# Interface edits in a nanobody against a Caldisphaera DUF296 protein

The target is a DUF296 domain-containing protein from Caldisphaera sp., possibly one domain of it. The site combines a helical patch with neighboring strands and loops, and the binder is a 118-residue nanobody. All structures and binding effects described here are computed, not measured.

Target sequence: MKHRIDKNFIIAKLDKDEDLMFQLENLAVLYNINAGIILTGIGMLKNFEVGYFNGSNYDSININERYELVSMHGSITKNEPRLHIHVGLASPKKELIGGHLIRATVDPLVELTILKIDGSFSRVYNPETNLKEFDPVI

Starting binder: QVQLVESGGGLVQAGGSLRLSCVVSGSIFNDYDTGWYRQAPGKQRELVAAITIYGKISYVDSVKGRFTISKDNAKKTVYLQMNSLKPEDTADYFCNLTRGYSLPPLVWGQGTQVTVSS

Computed backbone of the complex, before any changes:
């Protein structure tokens, strides 16, 4: 992975066979990101899992083939889960699928831009939704 | 019911080595990613090393080449071999079960303290 910061923008290029979610955690530690917004992510992914929240758990699919990463957006918080990311992925037939990103491997590359915001974001458990919900205030 | 018990921490001089162990009780060990986290006093808990259910291993840059994560599925145990220890590695070390880092960790253990003296 190659990366730098320009003002509050963290720009990264991930290489083949890197773990996307792990490298996002690594960037959050390296740049002390306690509040972040994933502005863009483009490239290709393989061995990925995307889910749909059914009210209790994530119903997910695993795809081992390489897909085009056409959209990637999310938030980074100070506490777990630090990453909340949704993706759009295009098959070799150009059919679009997507959802809550659980895991992915980079192949051949991903280009990322993250906006680092001063202060912190939190995840706060809500028993009504059974989710640790985004809180931009605490 | 899942429980995690970390062990193998202690006091060591800089340049030394420690091997941490994490024993996971329950039947779900093989269904989750495993990782080692650390938390220094007054700091946030940070991911250090991980193994996915597919066997993909990742390290943060600060420990790469010094730390080795491994697991034994039969013993339901995750290991962290820590070599060339530095004072900045001083922290409480925790293992956890998770699914892809985008979901809440299933449960936290008590951790094991590592202190690296200069």
């Amino acid at each position: 992975m190659k990366h730098r910061i320009d003002k509050n923008f963290i720009i990264a290029k991930l290489d083949k066979d890197e773990d996307l979610m792990f490298q996002l955690e690594n960037l959050a530690v390296l740049y002390n990101i306690n509040a972040g917004i994933i502005l863009t992510g483009i490239g290709m992914l393989k061995n990925f899992e995307v889910g749909y929240f059914n009210g209790s758990n994530y119903d997910s699919i695993n795809i081992n083939e390489r897909y085009e990463l056409v959209s990637m957006h999310g938030s980074i918080t100070k506490n777990e889960p630090r990453l909340h990311i949704h993706v759009g992925l295009a098959s070799p037939k150009k059919e679009l699928i997507g959802g809550h990103l659980i895991r992915a491997t980079v192949d051949p590359l991903v280009e990322l831009t993250i906006l680092k915001i001063d202060g912190s974001f939190s995840r706060v458990y809500n028993p009504e939704t059974n989710l640790k919900e985004f809180d931009p205030v605490i | 019911q899942v429980q995690l018990v970390e062990s193998g921490g202690g006091l060591v001089q800089a340049g030394g080595s420690l091997r941490l162990s994490c024993v996971v009780s329950g039947s779900i060990f093989n269904d989750y990613d495993t990782g080692w986290y650390r938390q220094a006093p007054g700091k946030q808990r940070e991911l250090v090393a991980a193994i996915t259910i597919y066997g993909k291993i990742s390290y943060v840059d600060s420990v790469k080449g010094r730390f080795t994560i491994s697991k034994d599925n039969a013993k339901k145990t995750v290991y962290l071999q820590m070599n060339s220890l530095k004072p900045e590695d001083t922290a409480d070390y925790f293992c956890n079960l998770t699914r892809g880092y985008s979901l809440p960790p299933l449960v936290w253990g008590q951790g094991t303290q590592v202190t690296v003296s200069s």

Numbering is sequential along each chain and follows no antibody scheme. Initially, the binder's framework and CDR2 cover the helix around target F22, CDR1 meets target R103, and CDR3 reaches target Y58, P81 and H100. Every edit is on the binder, and each mutant is compared with its parent, the best design so far.

## The helical patch and its surroundings

D33L+S58V replaces a CDR1 aspartate that forms a salt bridge with target R103 and a CDR2 serine that lies against target F22. Predicted affinity falls sharply relative to the parent. No reliable pose emerges. Loss of the charge pair or crowding by the branched valine could be responsible, but the two are not separated.

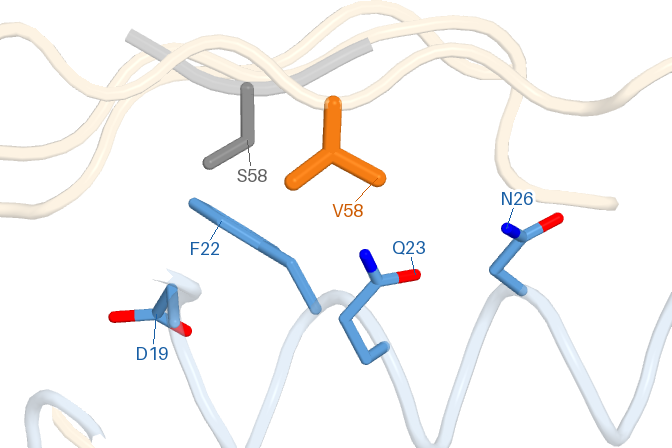
S58V near target D19, F22, Q23 and N26, with the old side chain gray, the new one orange and target residues blue. Each close-up shows one of several predicted models, with close polar atoms joined by dashes; the text counts only contacts that most of the models share.

P105L changes a CDR3 proline resting on target E80. The mutant should bind about as well as the parent, which is retained. The leucine finds no lasting contact, and binder S102 loses its hydrogen bonds and packing with target H100. The contacts do not explain why these losses cost so little.

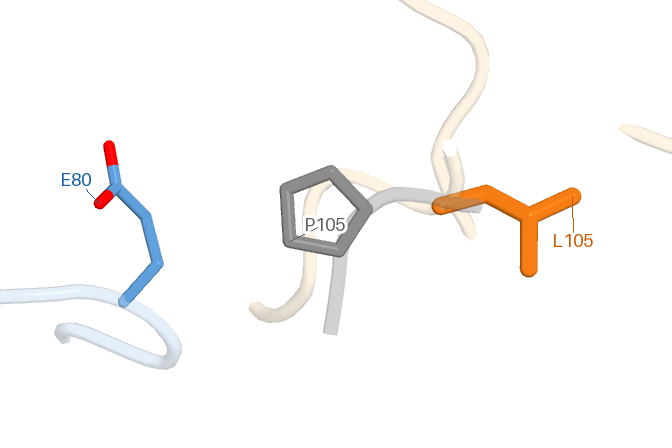
P105L beside target E80.

A50I enlarges a CDR2 alanine that touches target F22. Predicted binding worsens greatly, and the binder cannot be placed with confidence. The likely reason is that the space against the phenyl ring accommodates a methyl group but not a bulky, branched side chain.

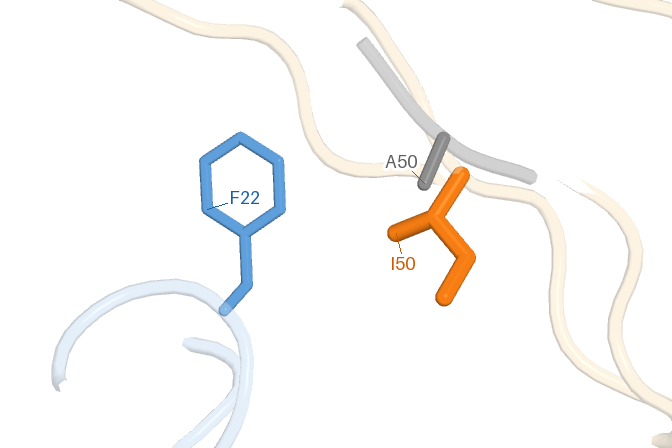
A50I beside target F22.

## The CDR loops and the strands around target R103

Y54W replaces a CDR2 tyrosine that hydrogen-bonds to target N62 and lies against target R103. In the modelled complex, this mutant binds more favorably and becomes the parent. The tryptophan contacts target N47, N62 and R103, while binder P104 leaves target P81. The broader ring plausibly adds enough packing to outweigh the lost hydrogen bond.

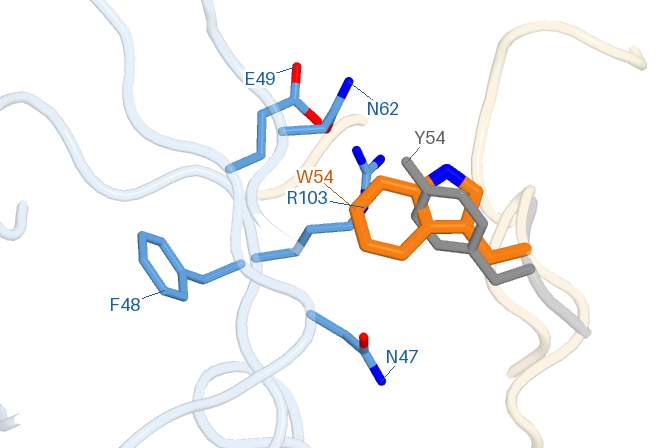
Y54W among target N47, F48, E49, N62 and R103.

S58K+L103M+P105R alters a serine on target F22, a CDR3 leucine grazing target P81 and a proline on target E80. Computed affinity drops far below the parent's, with no dependable pose. Long cationic side chains may fit poorly where compact residues sat, although no single edit can be blamed.

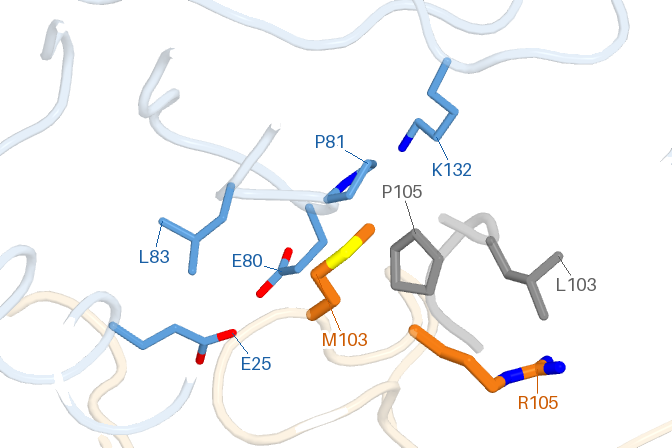
L103M+P105R laid onto the earlier design's pose, with target E25, E80, P81, L83 and K132.

T98L changes a CDR3 threonine that has no stable contact with the target. The mutant should bind more avidly than the parent, and the edit is carried forward. The leucine also makes no stable contact, while binder Q44 loses its hydrogen bond to target N34 and binder Y101 leaves target M21. These contacts do not account for the gain, which might come from better packing within the nanobody.

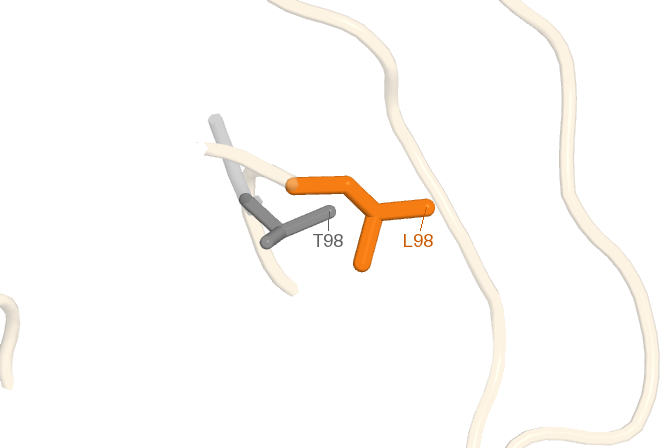
T98L, with no target residue close enough to be drawn.

Y32N+I57T edits CDR1 and CDR2 at positions that do not consistently touch the target. Predicted binding improves, and both edits enter the parent. Binder N32 brushes target R103, whereas binder T57 makes no steady contact. Elsewhere, binder P105 gains target Y125, binder W108 gains target E80, and binder D33 comes near the like-charged target D19. The benefit may be an indirect adjustment of the interface and cannot be assigned to either edit.

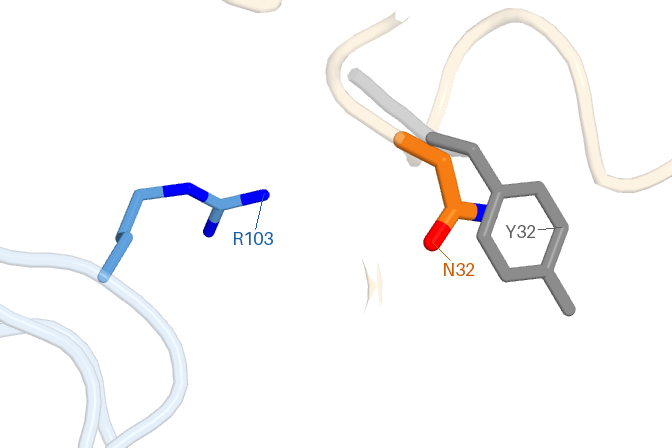
Y32N beside target R103.

D33Y+T52S replaces the aspartate, now near target D19 and still paired with target R103, and a CDR2 threonine in slight contact with target D19. In the modelled complex, binding is far less favorable than the parent's, and the pose is uncertain. Any relief of repulsion seems to be outweighed, perhaps by the missing salt bridge or the bulk of tyrosine.

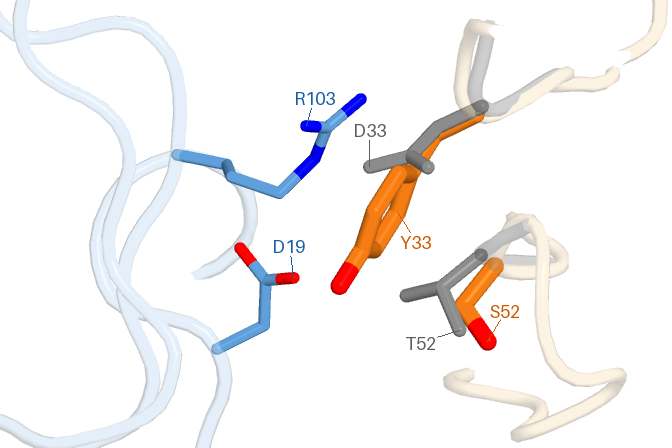
D33Y+T52S laid onto the earlier design's pose, with target D19 and R103.

W54G+L98T removes the ring lying on target N47 and R103 and reverts a leucine with no stable target contact. Predicted affinity decreases steeply. Neither new residue holds a contact, and both the salt bridge from binder D33 to target R103 and a hydrogen bond from binder Q44 to target N32 disappear. Losing the aromatic surface probably adds to the cost of undoing T98L.

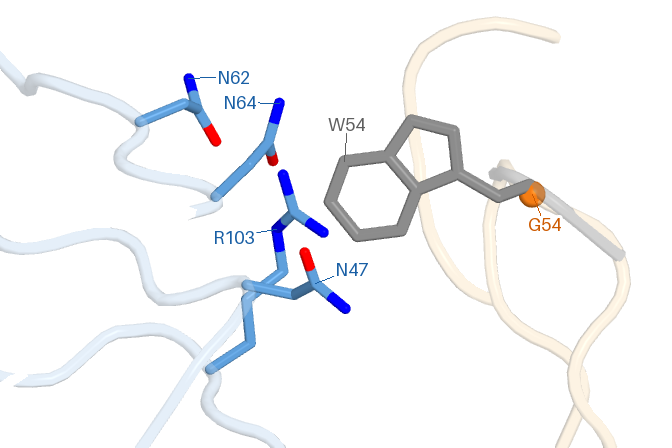
W54G with target N47, N62, N64 and R103.

## CDR3 and the flanking loops

P105L recurs in a parent whose proline now rests on target Y125 and K132. This time the mutant should bind far less avidly. The leucine only grazes target K132, binder Q44 loses its hydrogen bond to target N32, and binder K56 stops packing against target D17. Binder D33 also moves away from target D19. The same edit was neutral earlier, which suggests that proline matters more once it occupies this patch.

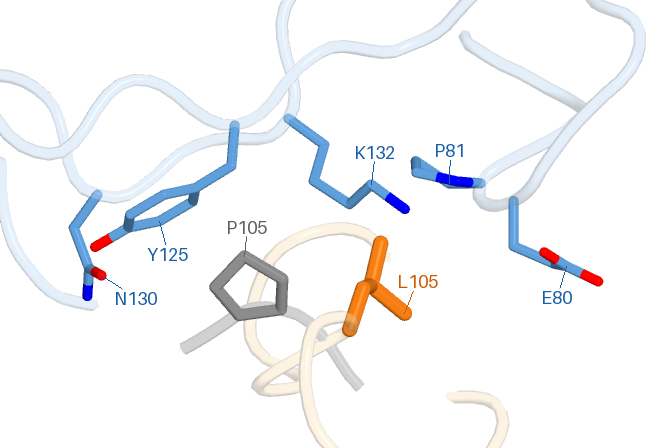
P105L with target E80, P81, Y125, N130 and K132.

K56N+S58T+L103Y changes a CDR2 lysine hydrogen-bonded to the backbone of target D17, the serine on target F22, and a leucine now lying against target F53, N57, Y58 and L131. Predicted binding worsens greatly. The asparagine touches target D17 without the hydrogen bond, and the threonine stays on target F22. The tyrosine contacts target F53, S56, Y58 and L131 and hydrogen-bonds to target N130. These additions apparently fail to offset the losses, which include the salt bridge between binder D33 and target R103.

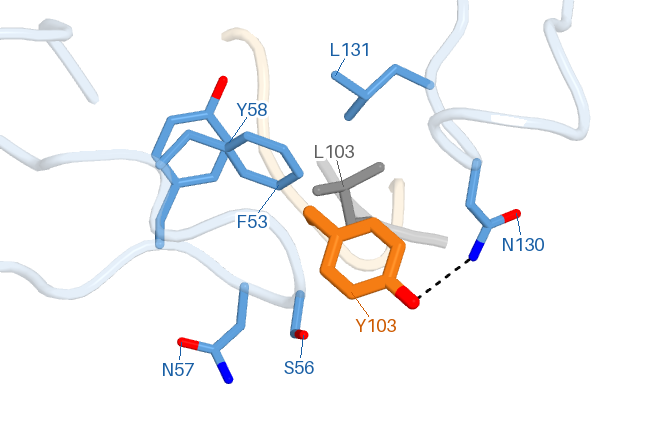
L103Y among target F53, S56, N57, Y58, N130 and L131.

R99L+Y101L+L103D falls entirely within CDR3. The arginine lightly touches target E49, Y58 and I102, and the leucine occupies the patch around target F53 and L131. The tyrosine contacts target Y58, P81, H84 and H100 and hydrogen-bonds to the backbone of target K132. The modelled mutant binds far less favorably than the parent and has no reliable pose. Removing a well-embedded ring and placing a carboxylate on a largely nonpolar patch are both plausible causes.

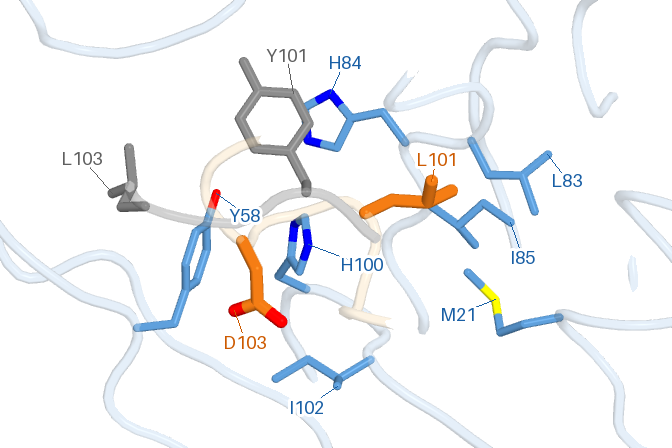
Y101L+L103D laid onto the earlier design's pose, with target M21, Y58, L83, H84, I85, H100 and I102.

S58G+Y101R removes the serine side chain from target F22 and replaces the tyrosine set among target Y58, P81, H84 and H100. Computed affinity is much lower than the parent's, and the binder's placement is unresolved. A flexible, charged arginine probably cannot reproduce the ring's fit, and glycine may also loosen CDR2.

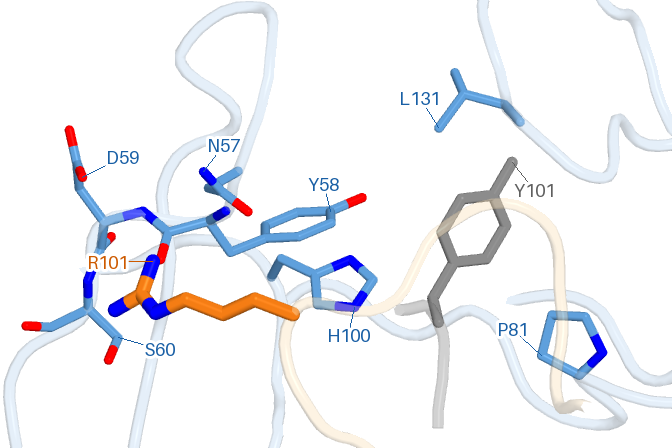
Y101R laid onto the earlier design's pose, with target N57, Y58, D59, S60, P81, H100 and L131.

T34V+W54R changes a CDR1 threonine without lasting target contacts and the tryptophan on target N47 and R103. The mutant should bind much less avidly than the parent. No trustworthy pose results. Putting a positive charge beside target R103 is a likely cause, although the effect of T34V is not isolated.

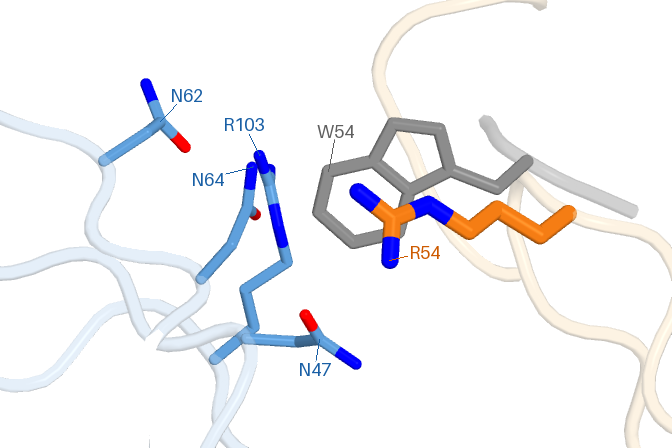
W54R with target N47, N62, N64 and R103.

R99K keeps the charge of the arginine that skims target E49, Y58 and I102. Predicted binding worsens. The lysine makes only marginal contact with target P81, while binder W54 regains target N62 and binder D33 moves away from target D19. Charge alone seems insufficient here, and arginine's reach or flat guanidinium group may matter, but the light contacts leave the reason open.

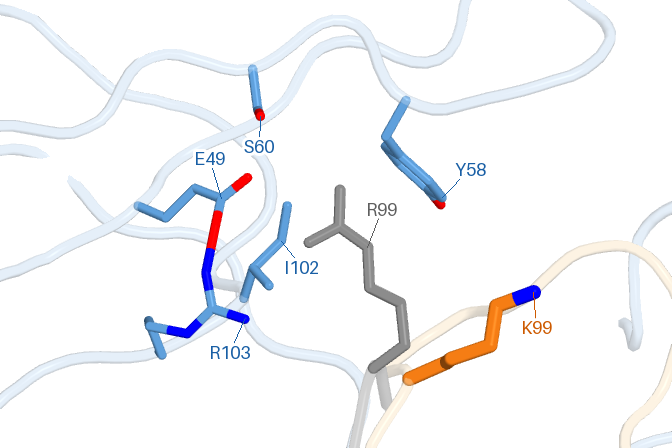
R99K with target E49, Y58, S60, I102 and R103.

## The patches around target K132 and N47

L103N+P105V replaces the leucine on target F53, N57, Y58 and L131 and the proline on target Y125 and K132. In the modelled complex, the mutant binds far less favorably than the parent. The pose shifts: the asparagine lies on target P81, the valine has no stable partner, and binder Y101 picks up target D19, M21 and F22. Binder Q44 and K56 also lose contacts. The original pair probably helps hold CDR3 in place.

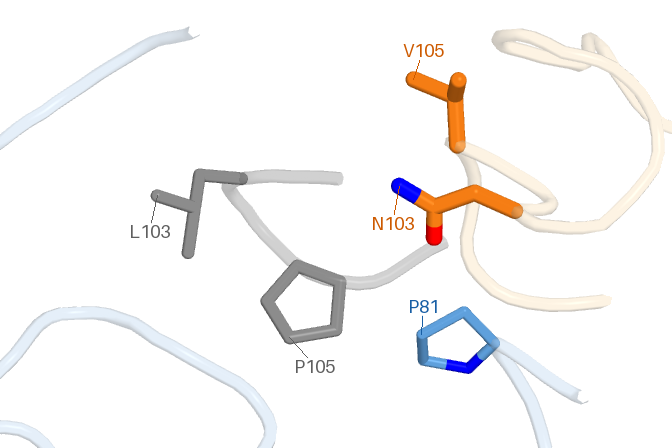
L103N+P105V near target P81, with the old binder laid onto the new pose.

N32V+Y59R+P105D alters an asparagine brushing target R103, a CDR2 tyrosine grazing target F22, and the proline on target Y125 and K132. Predicted affinity falls far below the parent's, with no well-defined pose. Aspartate could in principle pair with target K132, but it gives up proline's rigidity and nonpolar ring. The other edits may contribute as well.

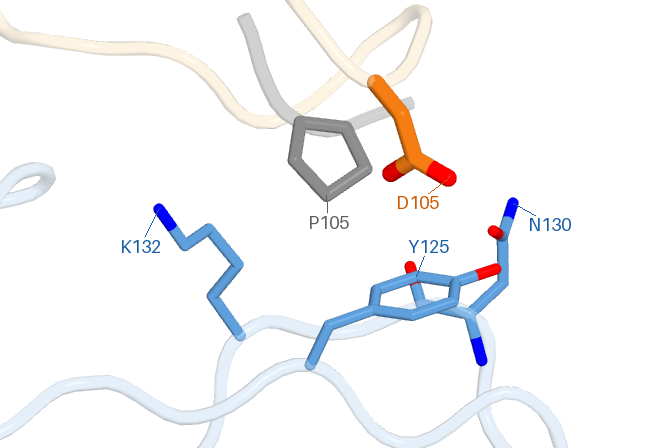
P105D laid onto the earlier design's pose, with target Y125, N130 and K132.

D31S+T34I+W54Y changes a CDR1 aspartate in slight contact with target R103, a threonine with no steady target partner, and the tryptophan on target N47 and R103. Predicted binding improves, and all three edits are kept. The serine's backbone hydrogen-bonds to target R103, the tyrosine touches target N47 and hydrogen-bonds to target N64, and the isoleucine makes no lasting contact.

Elsewhere, binder R45 forms a salt bridge with target E80, binder L98 reaches target F22, and binder Y101 gains a backbone-to-backbone hydrogen bond with target L83. Binder Q44 loses hydrogen bonds to target N32 and R82, as does binder K56 to target D17. Because tryptophan outperformed tyrosine as a single edit, the gain may come from the CDR1 edits or from their combination with tyrosine.

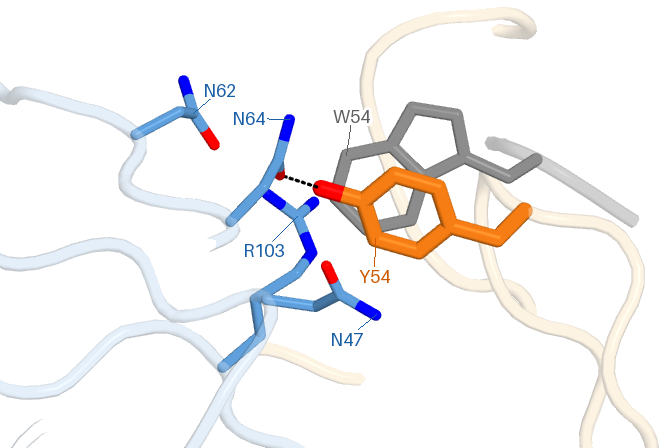
W54Y with target N47, N62, N64 and R103.

## The interface as a whole

The best design carries D31S+Y32N+T34I+I57T+T98L, with position 54 back at tyrosine. It is predicted to bind far better than the starting binder, and its interface is modelled with confidence.

Final binder: QVQLVESGGGLVQAGGSLRLSCVVSGSIFNSNDIGWYRQAPGKQRELVAAITIYGKTSYVDSVKGRFTISKDNAKKTVYLQMNSLKPEDTADYFCNLLRGYSLPPLVWGQGTQVTVSS

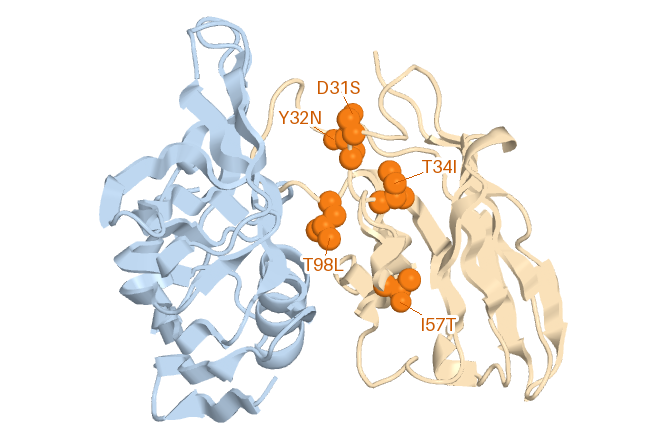
The final complex, with the target pale blue, the binder pale orange and side chains that differ from the start as orange spheres.

Around target R103, the predictions favor an aspartate at binder position 33 for the salt bridge and an aromatic ring at position 54 against target N47. At target F22, they favor small side chains at binder positions 50 and 58, alongside the nonpolar binder residues L47, V60 and L98. Only at position 50 does a single edit support that size limit.

In CDR3, the favored residues are arginine at 99 against target I102, tyrosine at 101 among target P81, H84 and H100, leucine at 103 on target F53, Y58 and L131, and proline at 105 on target Y125 and K132. The preferences at binder positions 33, 58, 101 and 103 rest on combined edits and are less certain.

The predictions argue against bulk at binder position 50, glycine or a positive charge at 54, loss of the salt bridge to target R103, and replacement of well-seated CDR3 residues. Most retained edits lie where the original residue had little or no target contact, so the predictions favor preserving the main contacts and varying the positions beside them.